Minibinder variants against a Rhodobacterales single-stranded DNA-binding protein

The target is single-stranded DNA-binding protein from Rhodobacterales.

Target sequence: MLYTFAEFQIQGYVGRRTELGGGKVLKVSIAATDSWKDKDSGELRERTDWNTVTLFERSTAGFAWLKENLKPGDLVHVRGRIGESNYAKDGQTVYETSLTADRFAVVPVGKDG

Starting binder sequence: DKFDSPEFKSLLRKIIARVAELEQQAAAQGDPEQAEVYRFIREQLEQILNGEDRNKQNRLARMRFMAAQAEKEGATELAAMLRELIRILQ

This is the structural model for those sequences.
Amino acid sequence: MLYTFAEFQIQGYVGRRTELGGGKVLKVSIAATDSWKDKDSGELRERTDWNTVTLFERSTAGFAWLKENLKPGDLVHVRGRIGESNYAKDGQTVYETSLTADRFAVVPVGKDG
Amino acid sequence: DKFDSPEFKSLLRKIIARVAELEQQAAAQGDPEQAEVYRFIREQLEQILNGEDRNKQNRLARMRFMAAQAEKEGATELAAMLRELIRILQ
Repeated sequence: MLYTFAEFQIQGYVGRRTELGGGKVLKVSIAATDSWKDKDSGELRERTDWNTVTLFERSTAGFAWLKENLKPGDLVHVRGRIGESNYAKDGQTVYETSLTADRFAVVPVGKDG
Repeated sequence: DKFDSPEFKSLLRKIIARVAELEQQAAAQGDPEQAEVYRFIREQLEQILNGEDRNKQNRLARMRFMAAQAEKEGATELAAMLRELIRILQ
């Protein structure tokens, strides 16, 4: 039987962080921005992708430190699992992609002269 | 240096004043997570104004992130002001 998995990796800047589940869950929004020069116009273009990653006390390495220290604007590198979650809304089940962190690290920024 | 121009610094001071107002409004409305976001933006911009920021090569990337964050918070005027500031640098 073949081994299967669904994983993600994000490097980006923290937007909001929200504590849930009595402090045992963090939801963290992360911005990843691409920029490029349009070859035809020469205009600088950019695109920001926002993704929300869930951290669990029981499964995310370093959760206690992140809970106390993670802040808006931190640069982070995240690895984890892609899945599906659901919730009830207006009598219907809504399914959405879930991103769960296994590793969530604050990336040190270099010293500026 | 574009970071030292009177045009850049004048707009930067206006942006700092605006985000300080938004920070206070978010705190007063009982949204400490939004207030923390605006405090981050204000502090970053103050460091840039005073030449105190530690990672000068990433100023443009940080300002782009701040504009995106302002937009996500629904502060569209602040986001537009930040994008104008970015245009001065390009």

Every structure and binding outcome here comes from prediction, not measurement.

Step 1 changes binder aspartate 53 to serine and glutamine 69 to phenylalanine, and the pair is predicted to be beneficial. Ser53 hydrogen-bonds to target Asp112, which the like-charged aspartate only grazes. On helix 3, Phe69 keeps glutamine's contact with target Gly15 and adds Arg16, Trp50 and Pro72. Less repulsion or broader packing could each contribute. This variant becomes the reference, the design to which new edits are applied and compared.

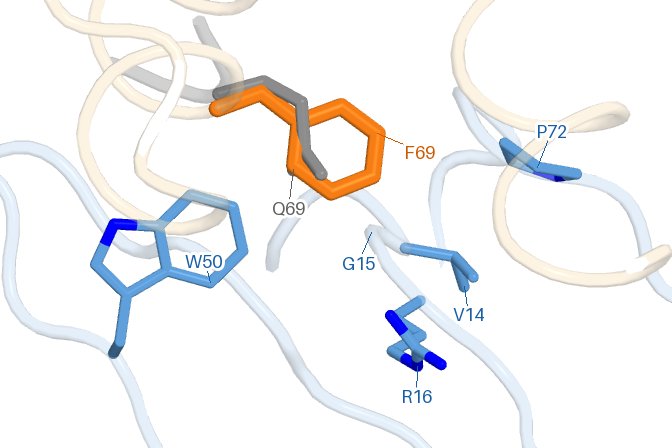
Glutamine 69 to phenylalanine, with the old side chain gray, the new one orange, and target Val14, Gly15, Arg16, Trp50 and Pro72 blue. Each close-up shows one of several predicted models, with close polar atoms joined by dashes; only those that persist from model to model count as bonds in the text.

Step 2, asparagine 55 to lysine, is predicted to be neutral. The loop asparagine only brushes target Asp112, and lysine finds no lasting partner despite its complementary charge. The reference keeps Asn55.

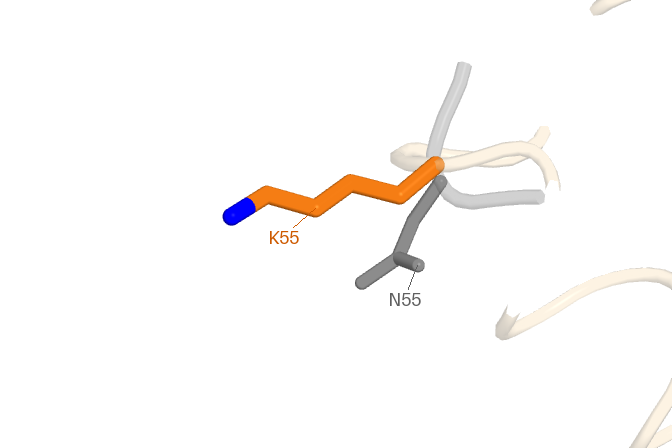
Asparagine 55 to lysine, with the old binder overlaid on the new pose and no target residue near enough to draw.

Step 3 combines glutamate 33 to glutamine with glutamate 73 to arginine, and the prediction is strongly deleterious. In the reference, binder Glu33 makes only glancing contacts, while Glu73 forms a salt bridge with target Arg16. The variant cannot be placed reliably, so repulsion between the two arginines is only a plausible cause. Both edits are dropped.

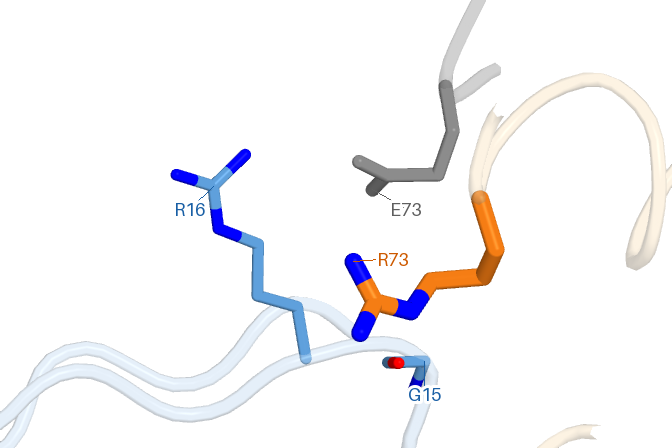
Glutamate 73 to arginine, beside target Gly15 and Arg16.

Step 4 changes glutamine 47 to arginine and phenylalanine 69 to tryptophan, with a beneficial predicted effect. Arg47 on helix 2 just reaches target Asp112, where glutamine has no stable contact. Trp69 covers the same target residues as phenylalanine. A larger ring may bury more surface, and the new charge may help, but their effects are not separated. Both enter the reference.

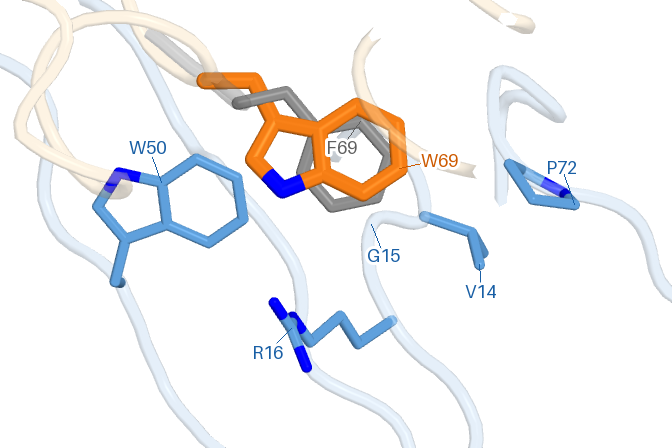
Phenylalanine 69 to tryptophan, with target Val14, Gly15, Arg16, Trp50 and Pro72.

In step 5, arginine 54 to glutamine and lysine 72 to phenylalanine are together predicted to be strongly deleterious. In the reference, binder Arg54 rests against target Gly113, and binder Lys72 against target Trp50. The variant has no dependable bound model to show which replacement matters. Neither is kept.

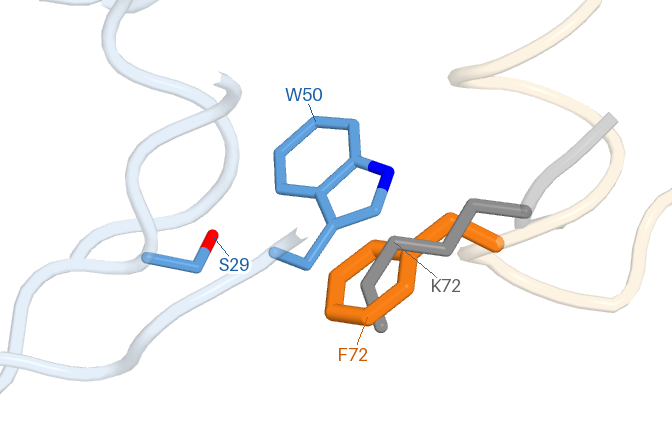
Lysine 72 to phenylalanine, near target Ser29 and Trp50.

Step 6, arginine 59 to asparagine on helix 3, is predicted to be beneficial. Neither side chain stays in contact with the target. Elsewhere, binder Asp31 replaces Glu73 in a salt bridge to target Arg16, and binder Glu36 replaces Trp69 against target Pro72. These mixed shifts do not clearly explain the gain. Asn59 joins the reference.

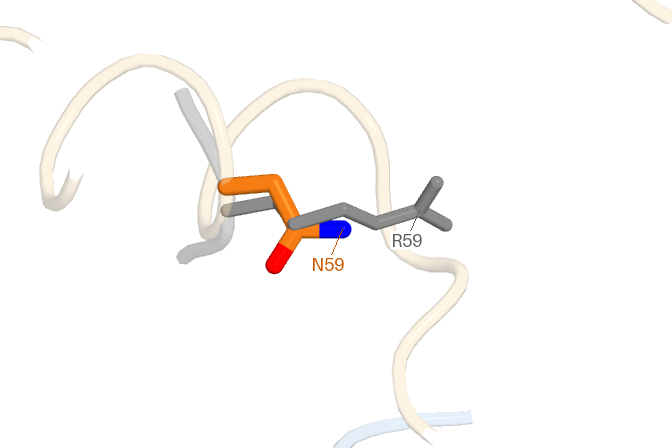
Arginine 59 to asparagine, with no target residue within drawing range.

Step 7 pairs phenylalanine 40 to tyrosine with alanine 68 to phenylalanine, for a strongly deleterious prediction. Either ring at binder position 40 lies on target Pro72 and Gly73. Phe68 reaches beyond target Thr48 to Thr33 and Glu46, while binder Phe65 loses target Ala31. The added bulk may disturb how helix 3 sits, although the tyrosine could also contribute. The reference stands.

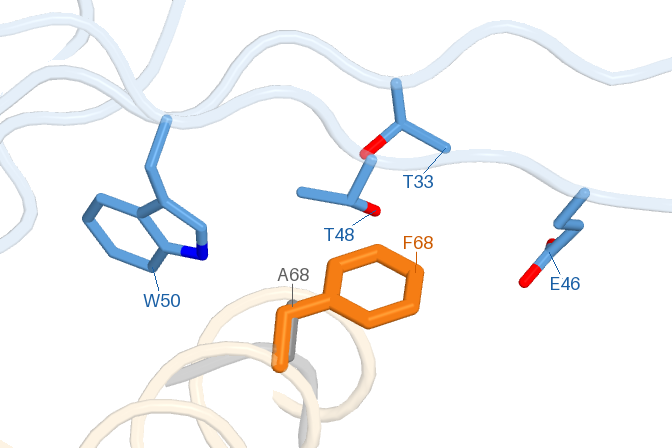
Alanine 68 to phenylalanine, among target Thr33, Glu46, Thr48 and Trp50.

Step 8 changes lysine 72 to tyrosine and is predicted to be deleterious. Both residues contact target Trp50. Lysine's flexible chain and positive charge may suit the electron-rich indole better than a rigid ring does. Lys72 stays.

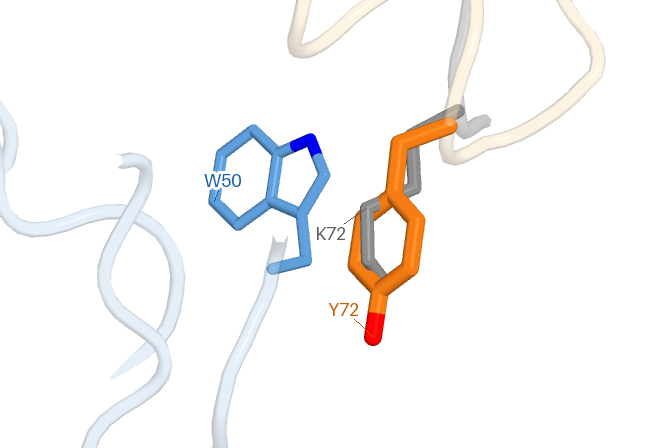
Lysine 72 to tyrosine, beside target Trp50.

For step 9, aspartate 31 to leucine, the predicted effect is deleterious. The loop aspartate forms a salt bridge with target Arg16, whereas leucine holds no contact, and binder Glu33 loses its own bridge to that arginine. New contacts at the target's C-terminal tail apparently fail to offset the lost charge pairing. The edit is discarded.

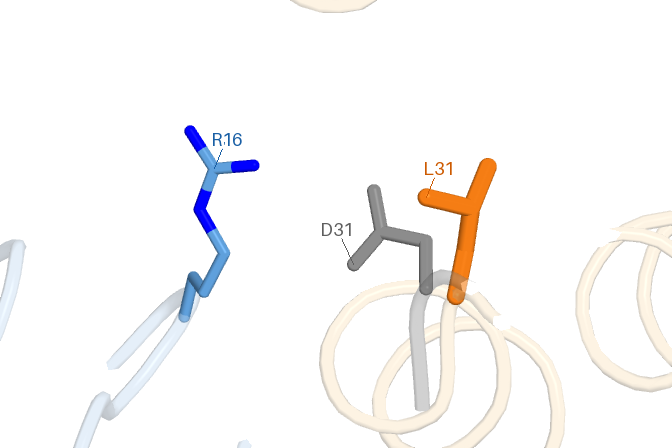
Aspartate 31 to leucine, near target Arg16.

Step 10, glutamine 34 to glycine on helix 2, is predicted to be beneficial. Both residues only skim target Arg16, but that arginine now pairs with binder Glu73 and releases binder Glu33. Removing the side chain may let the surrounding charges settle more favorably. The reference takes Gly34.

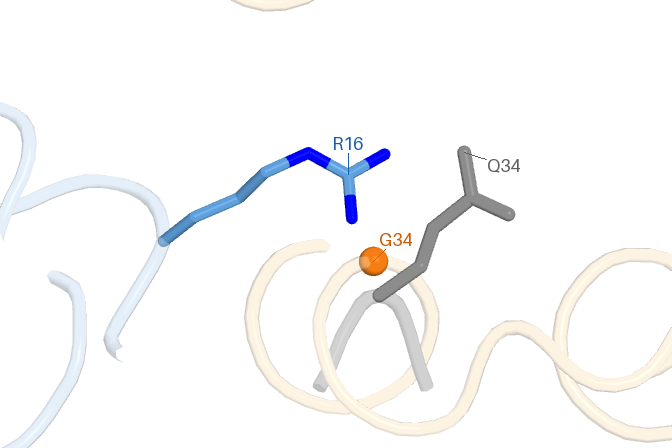
Glutamine 34 to glycine, next to target Arg16.

Step 11 changes arginine 83 to lysine, with a neutral prediction. This helix 4 position keeps its charge and has no persistent target contact in either form. The reference is unchanged.

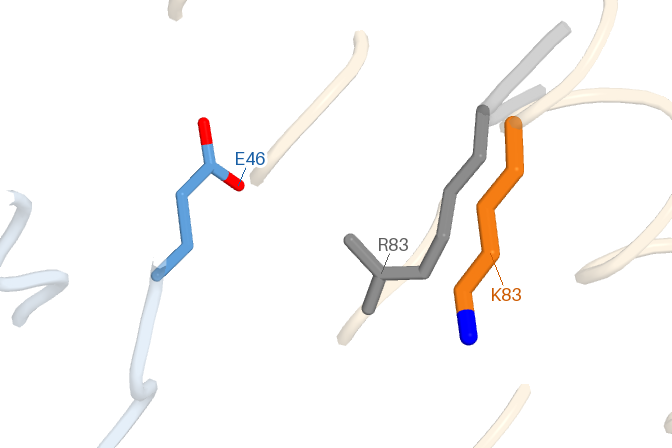
Arginine 83 to lysine, shown with target Glu46.

Step 12 combines phenylalanine 40 to alanine with alanine 61 to proline and is predicted to be beneficial. Ala40 keeps target Pro72 but gives up Gly73, and Pro61 meets target Tyr13 as alanine does. Binder Val37 now reaches target Arg16, and binder Asn55 hydrogen-bonds to the backbone of target Lys111 and Asp112. Less bulk on helix 2 or a more constrained backbone in helix 3 may improve the overall fit. Both edits are carried forward.

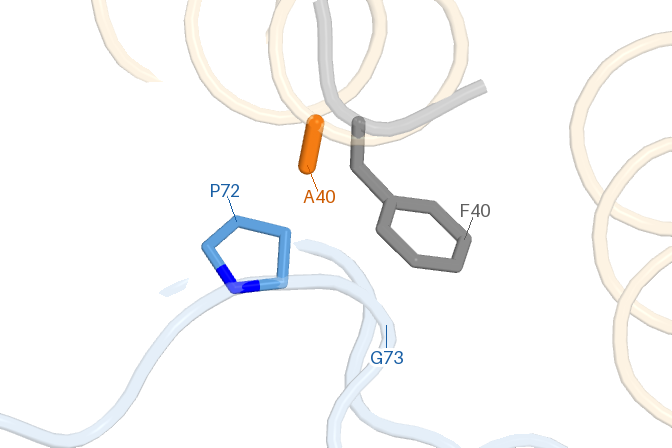
Phenylalanine 40 to alanine, beside target Pro72 and Gly73.

In step 13, serine 53 to alanine is predicted to be neutral. Both small residues rest on target Asp112, suggesting that the hydroxyl is dispensable here. Binder Asn55 loses its hydrogen bond to target Lys111 without evident cost. Ser53 remains.

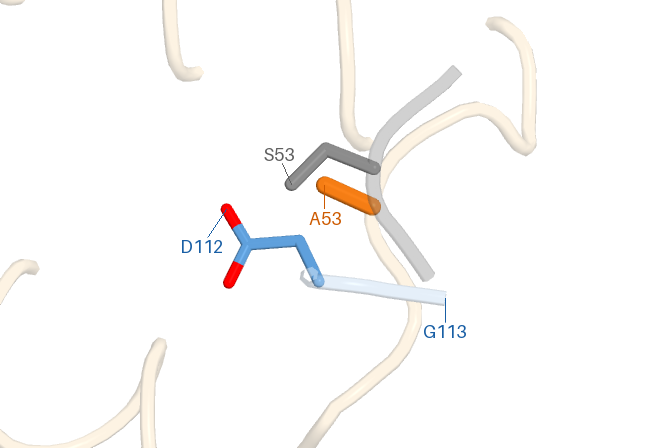
Serine 53 to alanine, with target Asp112 and Gly113.

Step 14 changes alanine 40 to leucine and proline 61 to tyrosine, a pair predicted to be strongly deleterious. The positions keep their respective target partners, Pro72 and Tyr13. However, binder Glu36 loses target Pro72, and binder Val37 loses target Gly15 and Arg16. One or both larger side chains may prop helix 2 away from the surface. Neither is retained.

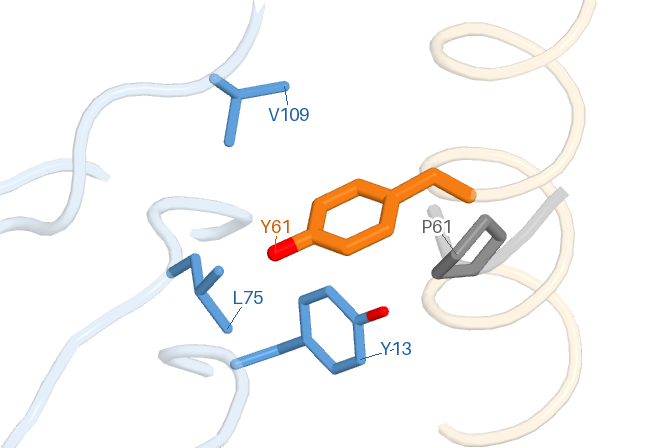
Proline 61 to tyrosine, near target Tyr13, Leu75 and Val109.

Step 15, glutamate 52 to histidine, comes out neutral in the prediction. Either loop residue makes only marginal contact with target Asp112, so the charge here seems to matter little. The reference keeps Glu52.

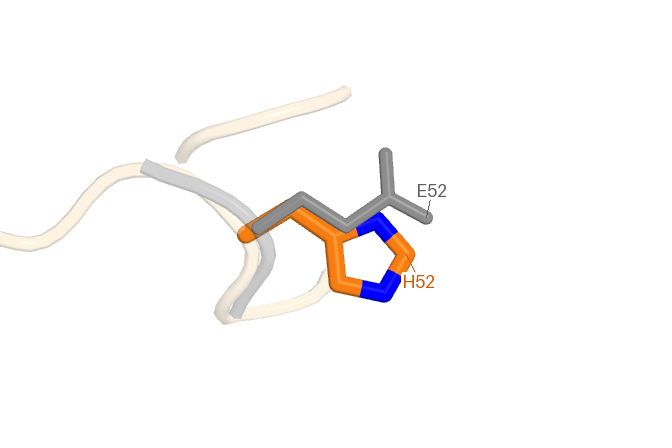
Glutamate 52 to histidine, with no target residue close enough to show.

Step 16 makes two helix 2 edits, glycine 34 to tyrosine and glutamate 36 to valine, and the predicted result is strongly deleterious. Tyr34 packs and hydrogen-bonds with target Arg16, which glycine hardly reaches, and Val36 keeps the contact with target Pro72. Meanwhile binder Val37, Asn58 and Trp69 lose target Gly15, Val109 and Arg16, respectively. The local gain may come at the expense of the wider fit. Both edits are dropped.

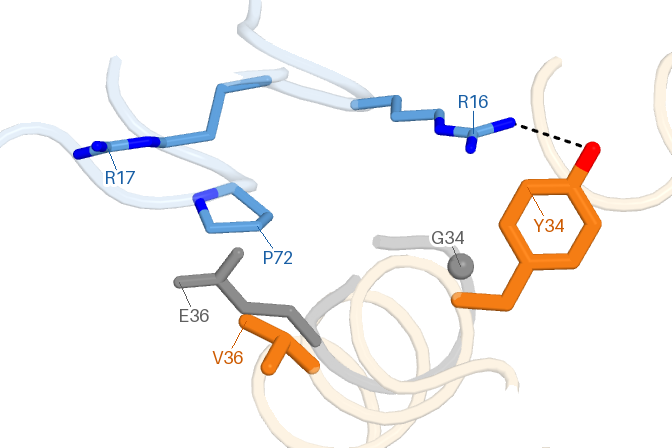
Glutamate 36 to valine and glycine 34 to tyrosine, with target Arg16, Arg17 and Pro72.

In step 17, alanine 68 to phenylalanine and lysine 72 to isoleucine are predicted to be strongly deleterious together. Both original residues touch target Trp50, and the alanine also meets target Thr48. No reliable placement emerges for the variant. Crowding or loss of the lysine would fit steps 7 and 8, but neither cause is isolated. The reference holds.

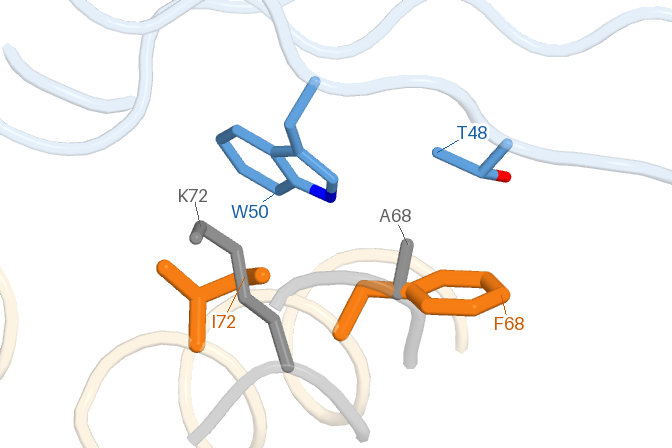
Alanine 68 to phenylalanine and lysine 72 to isoleucine, beside target Thr48 and Trp50.

Step 18 changes arginine 64 to histidine and phenylalanine 65 to histidine, with a strongly deleterious predicted effect. Binder position 64 trades a salt bridge with target Glu46 for a hydrogen bond. Phe65 spans target Tyr13, Val14, Gly15, Ala31, Trp50 and Gly73, whereas His65 only packs against Tyr13 and hydrogen-bonds to the Val14 backbone. A smaller polar ring probably suits this largely nonpolar patch poorly, though both edits may contribute. Neither is kept.

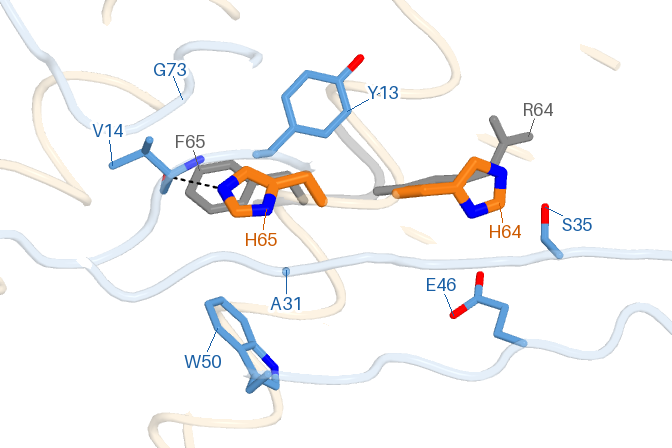
Phenylalanine 65 to histidine and arginine 64 to histidine, with target residues including Tyr13, Val14, Glu46 and Trp50.

The best design overall is the reference from step 12, carrying Gly34, Ala40, Arg47, Ser53, Asn59, Pro61 and Trp69. It is predicted to bind far better than the start, and its interface is modelled with confidence.

Final binder sequence: DKFDSPEFKSLLRKIIARVAELEQQAAAQGDPEGAEVYRAIREQLERILNGESRNKQNNLPRMRFMAAWAEKEGATELAAMLRELIRILQ

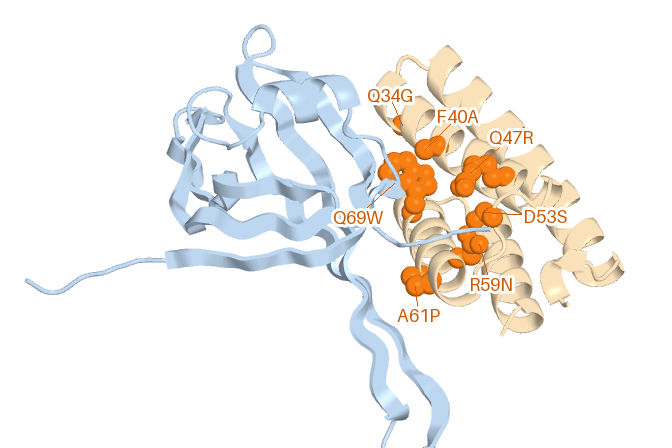
The whole final complex, with the target pale blue, the binder pale orange, and side chains that differ from the start as orange spheres.

The predictions favor a binder that lays aromatic side chains from helix 3 across the target's strands, with Phe65 on the patch around target Tyr13 and Trp69 against target Arg16 and Trp50. Beside these, they favor a small residue at binder position 68 and lysine at 72. Complementary charges border this core: binder Asp31 and Glu73 pair with target Arg16, binder Arg64 with target Glu46, and binder Arg62 with target Asp112. Binder residues 54, 55 and 58 hold the target's tail through hydrogen bonds, largely involving backbone atoms.

On helix 2, the favored designs have small residues at 34 and 40, with Glu36 and Val37 lying against target Pro72. The predictions argue against removing the acids facing target Arg16, replacing binder Lys72 with a ring, making position 65 polar, or adding bulk at 34, 40, 61 and 68. Most of those cautions rest on paired edits, and only the preferences for Asp31, Gly34 and Lys72 have support from single ones.